A nanobody against a DUF7884 domain-containing protein

The surface covered by the binder in this study was largely helical, with a short strand and a loop running between the helices. It belonged to a DUF7884 domain-containing protein from the bacterial candidate phyla, and the sequence used may be one domain of that protein. All structures and binding outcomes described here were computed, and none was measured.

Target sequence: MIARLLPSPTAARAAAILREVFSGIQGPLSFRLWDGTGVPLSGDKPLCMVAIKSPEAFLHLIRNPSPYHFAEAYVQGKIDLEGDLFSVMPVANQLEEVRLPLLQKLRLVLSLWRR

Starting nanobody (VHH): QVQLVESGGGLVQAGGTLKLSCAASGSVSRILQMAWYRQAPGKQRELVASILFNGKTNYADSVKGRFTISKDNAENTLYLRMNSLKPEDTAVYYCKAFGFQSRRLQFYWGQGTQVTVSS

Predicted starting complex, target first:
């Protein structure tokens, strides 16, 4: 719902949103956006890369960020998961544990970007 | 609960062929990756081959060119076709899955199937 009111984001805007929304989550994972922009969750080299192929895929994920919806997007080909998927369990568990406060944070961030 | 059941193991002569199966059953909403591991007596469990949901495969060097991992998405069944078997392939072979149960990511292991390759 909230994401339907936004214009398609640039990769730079999507990266800023990802950095803000995932700021409290650590692990061996990085995002890669459609222009090649990377968004690492830690300073170390990632063991898994989440490739978000388009602004539409980004908006789909950010509407309800959960491990289940990321997996659905992967199955649907909207994103790619590269590397060692077994290594992402701690990141997925962190995301699921904070999903409700994350959704509140996301609504605030997206409301600021509507301007 | 998710259950993984391996079958197809047995005794085979060196140079022979076996096909292992692993059927996944239970309430699994999405399986993202499946793999075969093996454990020989006195050794650590090691990866043999893995396959992602999108079909991308990976093999241990010791089995590359001899073993083929595949899966049937409609039946949630994982296969390992083993050609040109050697005595050093003797081990218990385990199926592993990585997927969701009740919206949490989990690992699942089968109980294993014995493969014995005689010289």

Residues are numbered sequentially along each chain, without an antibody numbering scheme. At each step a script mutated the working design, meaning the best nanobody so far, and the variant was compared with it. The starting nanobody, which could not be placed reliably on the target, was the first working design.

1. For F100L, in CDR3, the predicted outcome was essentially no change in affinity. The mutation exchanged an aromatic ring for a smaller aliphatic side chain. Neither version had a dependable position on the target, so the comparison revealed little about what the site needed. Phe100 was retained.

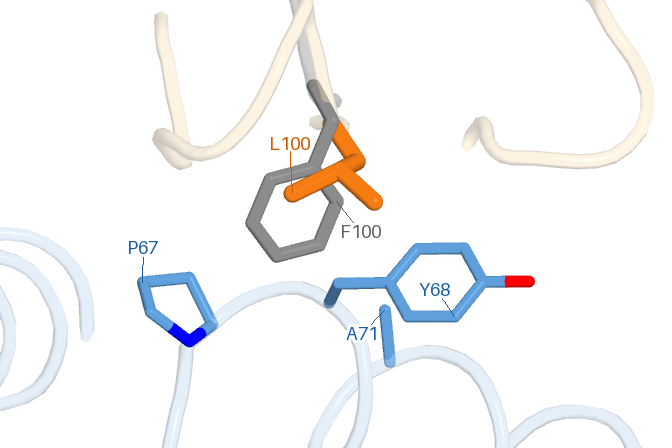
F100L beside target Pro67, Tyr68 and Ala71, with the old side chain gray, the new one orange and target residues blue. Throughout, dashed lines are the polar contacts of just the one model drawn; some don't hold up in repeat predictions, and the text doesn't count them.

2. After L32G+F98V+R103S, the predicted affinity was lower. The mutations removed a hydrophobic side chain from CDR1, and an aromatic ring and a positive charge from CDR3. With no reliable complex to inspect, the loss could not be assigned to any of them, and all were discarded.

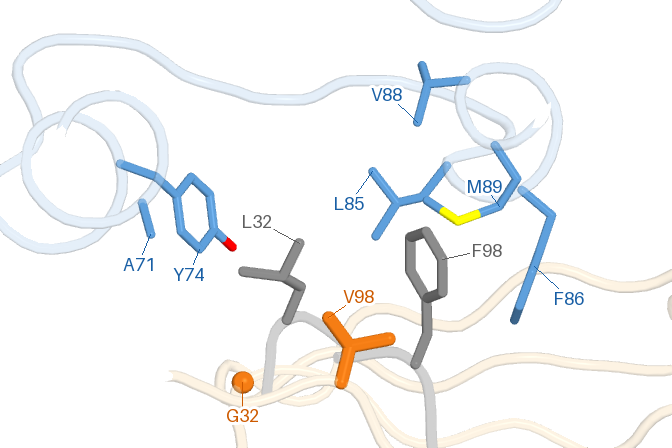
L32G and F98V, shown with target Ala71, Tyr74, Leu85, Phe86, Val88 and Met89.

3. Modelled binding by the A35S variant trailed that of the working design. Serine added a hydroxyl at the end of CDR1, a group that can be costly to bury without a hydrogen-bond partner. The binding mode remained uncertain, however, so no contact could support that explanation. Ala35 stayed.

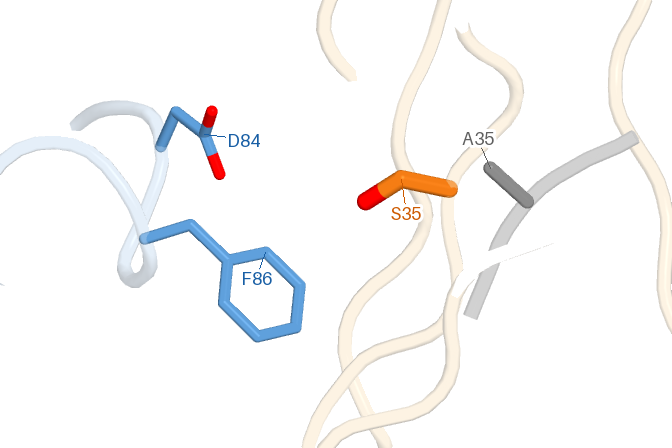
A35S near target Asp84 and Phe86.

4. The call for N54T, in CDR2, was that predicted binding went down. Threonine replaced the amide with a shorter, branched side chain, altering both reach and hydrogen bonding. The nanobody still lacked a settled orientation, which left the cause open, and Asn54 was kept.

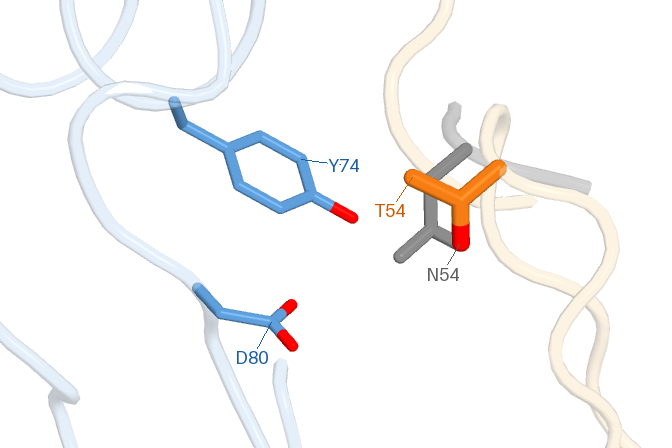
N54T near target Tyr74 and Asp80.

5. In the calculations, F100W appeared to compromise binding. Tryptophan preserved the aromatic character of this CDR3 position but enlarged the ring system. The added bulk may have been unwelcome, although there was no trustworthy interface in which to check. The mutation was dropped.

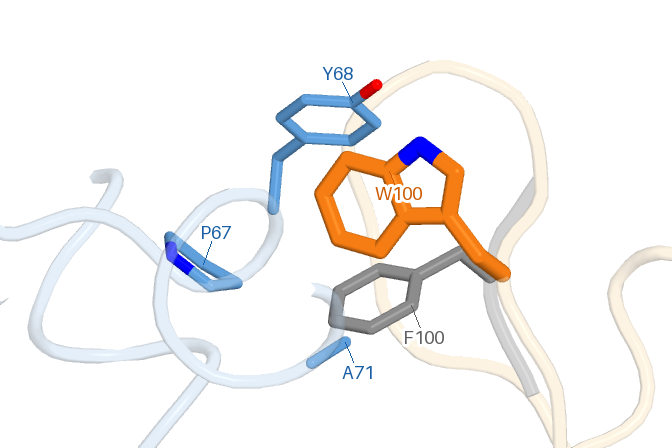
F100W beside target Pro67, Tyr68 and Ala71.

6. For R103W, the predicted outcome was a loss of affinity. A flexible, positively charged CDR3 side chain became a bulky neutral one. Both variants lacking Arg103 had now fared worse, hinting that the arginine was useful, but neither gave a credible complex. Arg103 remained.

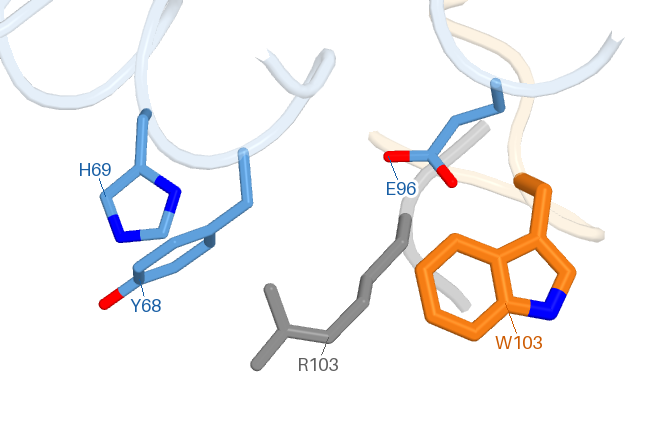
R103W with target Tyr68, His69 and Glu96.

7. After R30K, in CDR1, the computed affinity was lower. Lysine kept the positive charge but gave up the flat guanidinium group and some of its capacity for hydrogen bonding. Charge alone was apparently insufficient, though the placement was again too doubtful to show why. Arg30 was retained.

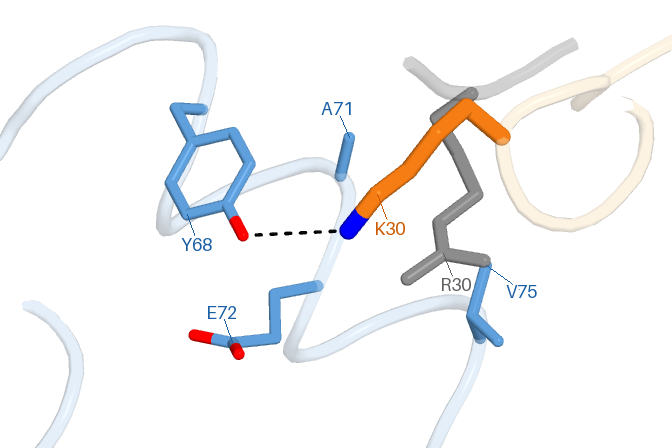
R30K with target Tyr68, Ala71, Glu72 and Val75.

8. Predicted binding by the F53L+K56R+F98L variant surpassed that of the working design. The nanobody now took up a well-defined position. In CDR2, Leu53 lay against target Tyr74, while Arg56 only grazed target Glu82. In CDR3, Leu98 met a hydrophobic patch formed by target Leu85, Phe86 and Met89. Leucine may have fitted these surfaces more easily than a rigid phenyl ring, but the mutations arrived together and none could be credited alone. The variant became the working design.

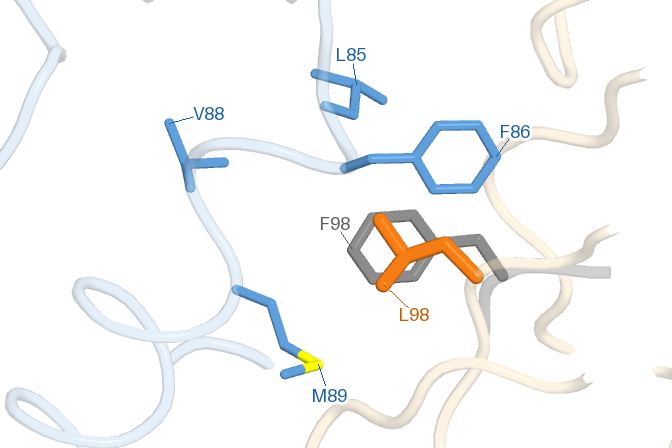
F98L against target Leu85, Phe86, Val88 and Met89.

9. The call for R104Y, in CDR3, was that predicted binding rose sharply. Arg104 had rested on target Asn93 and formed a salt bridge with Glu97. Tyr104 kept the Asn93 contact, extended the packing to Glu96 and hydrogen-bonded to Glu97. A ring lying along the helix while still offering a polar group evidently suited this acidic stretch, perhaps because exposed salt bridges often contribute little in water. Tyr104 was carried forward.

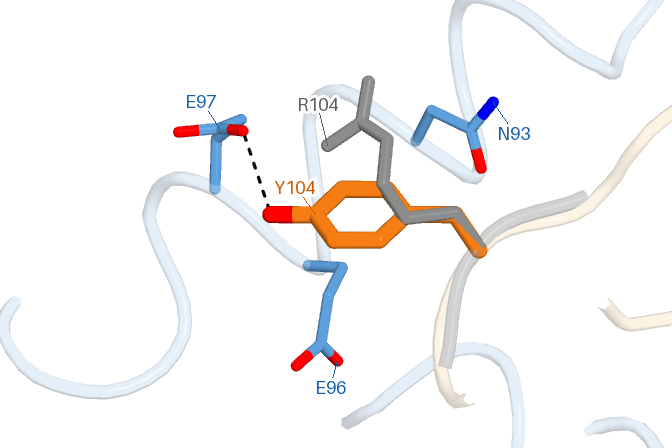
R104Y against target Asn93, Glu96 and Glu97.

10. In the calculations, L105V appeared to compromise binding severely. Like the leucine, Val105 in CDR3 made a backbone hydrogen bond to target Asn93, and it added contact with Met89. The nanobody shifted, however, and CDR1 lost the hydrogen bonds from Arg30 to target Tyr68 and from Gln33 to the backbone of target Leu85 and Phe86. The shorter, β-branched side chain probably changed how the loop sat, with effects across the interface. Leu105 was kept.

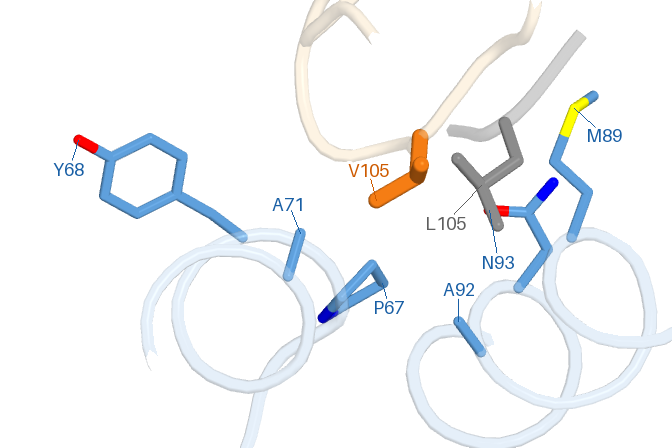
L105V with target Pro67, Tyr68, Ala71, Met89, Ala92 and Asn93.

11. For F100L, tried on the current working design, the predicted outcome was a large loss of affinity. Phe100 had packed against target Pro67, Tyr68 and Ala71, and with leucine the nanobody could no longer be placed reliably. The flat ring seemed to supply a fit that leucine could not reproduce. The same mutation had looked neutral in step 1, presumably because there was then no established interface to lose. Phe100 stayed.

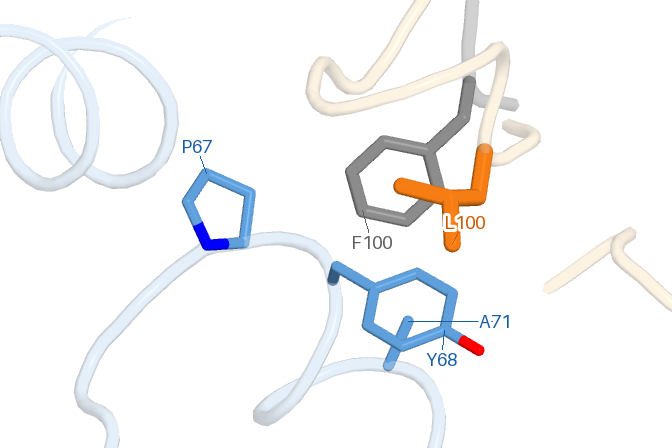
F100L against target Pro67, Tyr68 and Ala71.

12. After G99I, the predicted affinity was much lower. Neither glycine nor isoleucine at this CDR3 position touched the target consistently, yet the nanobody moved. Its Leu52 and Asn54 gained contacts with target Val75, while Gln33 lost its packing on target Leu85 and its hydrogen bonds to the backbone of Leu85 and Phe86. Glycine, which needs little room and permits unusual backbone angles, may have shaped the loop between the binder's Leu98 and Phe100. The mutation was discarded.

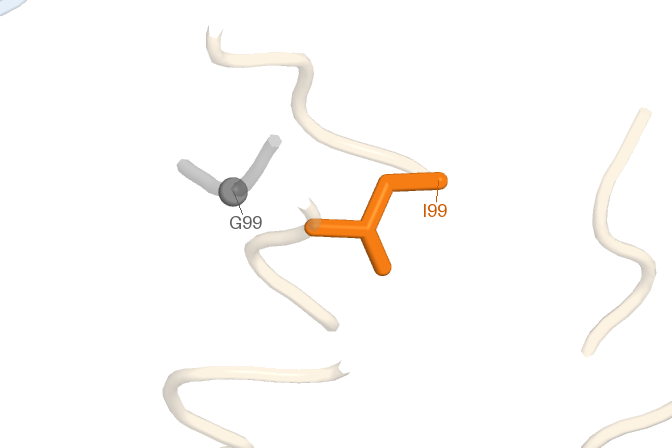
G99I, with no target residue near enough to be drawn.

13. Modelled binding by the R30A+L98F+F100L variant fell far behind that of the working design. Arg30 had packed on and hydrogen-bonded to target Tyr68, Leu98 had covered the patch around target Phe86, and Phe100 had met target Pro67, Tyr68 and Ala71. The variant had no dependable binding mode. Since F100L alone had produced such a collapse, the result said little about the other mutations. None was kept.

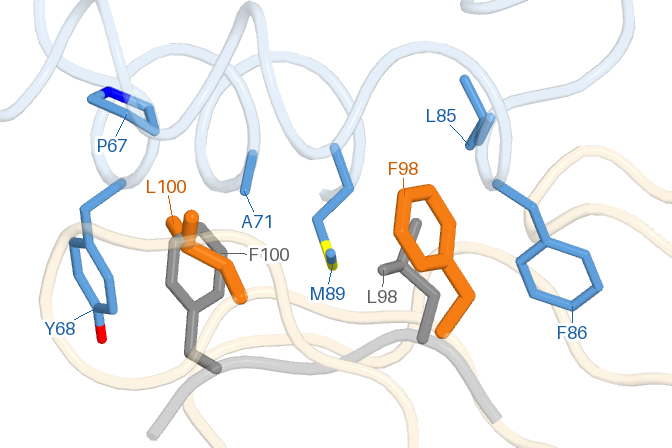
L98F and F100L, with the variant laid onto the earlier design's pose, near target Pro67, Tyr68, Ala71, Leu85, Phe86 and Met89.

14. The call for L52T, in CDR2, was that predicted binding went up. Threonine touched target Leu85 just as leucine had. Elsewhere, Arg30 gained packing on target Val75 and Leu105 on target Met89, while the hydrogen bonds from Arg30 to target Tyr68 and from Gln33 to the target Phe86 backbone disappeared. The smaller side chain may have let the surfaces settle together, although the contacts did not clearly explain the gain. Thr52 entered the working design.

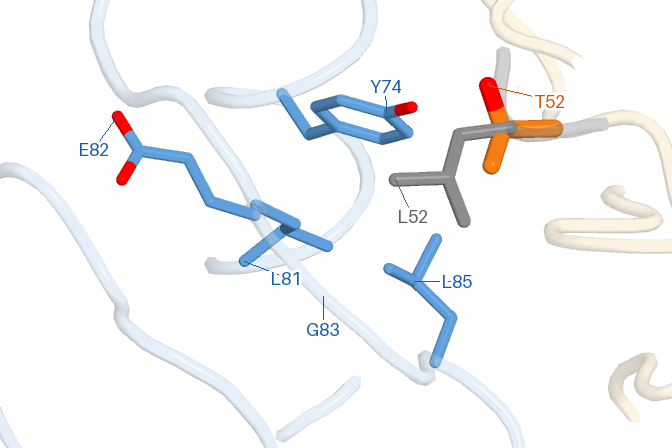
L52T with target Tyr74, Leu81, Glu82, Gly83 and Leu85.

15. In the calculations, A97V appeared to weaken binding greatly. Alanine and valine alike, at the base of CDR3, only brushed target Phe86. The binder's Gln33 regained its hydrogen bond to the Phe86 backbone but lost the one to target Asp84, and framework Tyr37 lost contact with Phe86. The extra methyl groups probably crowded neighbouring nanobody residues and so disturbed the interface indirectly. Ala97 was retained.

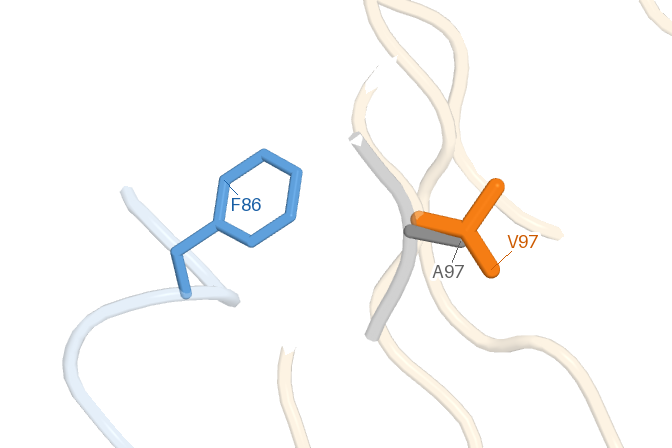
A97V near target Phe86.

16. For L53Q, in CDR2, the predicted outcome was about the same affinity. Glutamine preserved leucine's packing on target Tyr74 and also reached Val75, while the binder's Leu32 gained contact with target Ala71 and its Arg56 with target Glu82. These additions brought no clear benefit. The site seemed to accept either a polar or a nonpolar side chain able to lie along Tyr74, and Leu53 stayed.

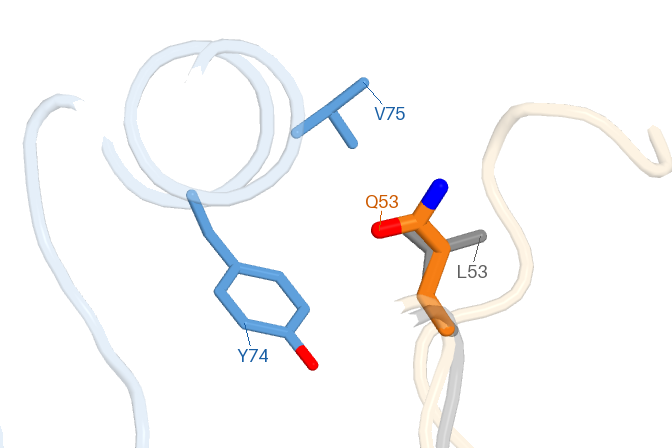
L53Q against target Tyr74 and Val75.

17. After F107Y, in CDR3, the predicted affinity was essentially unchanged. Tyrosine packed on target Phe86 and Met89 as phenylalanine had, and added a hydrogen bond to the Phe86 backbone. The binder's Arg56 gained contact with target Glu82, but its Tyr37 lost contact with Phe86. The new hydrogen bond may merely have repaid the cost of taking a hydroxyl out of water. Phe107 was kept.

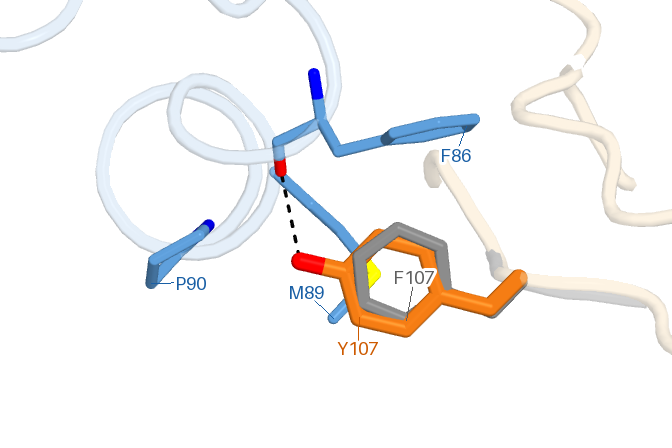
F107Y with target Phe86, Met89 and Pro90.

The best design overall was the one reached in step 14, carrying L52T+F53L+K56R+F98L+R104Y. It was predicted to bind far better than the starting nanobody, through a confidently modelled interface.

Final nanobody: QVQLVESGGGLVQAGGTLKLSCAASGSVSRILQMAWYRQAPGKQRELVASITLNGRTNYADSVKGRFTISKDNAENTLYLRMNSLKPEDTAVYYCKALGFQSRYLQFYWGQGTQVTVSS

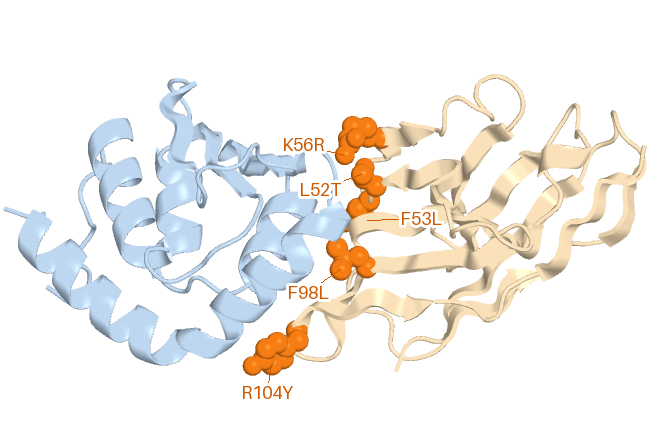
The whole final complex, with the target pale blue, the binder pale orange and side chains that differ from the start as orange spheres.

Above all, the predictions favored covering the target's hydrophobic patch of Leu85, Phe86 and Met89. The binder did so with nonpolar side chains at Ala35, Leu98, Leu105 and Phe107, supported by Tyr37, Lys96 and the small Thr52. At the edge of the patch, its Gln33 hydrogen-bonded to target Asp84 and the Leu85 backbone.

On the helix bearing target Pro67, Tyr68 and Ala71, the models favored phenylalanine at binder position 100. Farther along, the binder's Leu32, Leu53 and Asn54 surrounded target Tyr74, with Asn54 supplying a hydrogen bond, and its Arg30 lay on Val75. At target Asn93, Glu96 and Glu97, they favored tyrosine at position 104, between the salt bridge from Arg103 to Glu96 and the backbone hydrogen bond from Leu105 to Asn93. The binder's Arg103 was retained despite lying near the like charge of target Arg99.

The predictions argued most strongly against leucine at binder position 100, valine at 105, and larger, branched side chains in place of Ala97 or Gly99, even though those last residues had little or no contact with the target. Glutamine at 53 and tyrosine at 107 were tolerated, but their extra contacts brought no predicted advantage.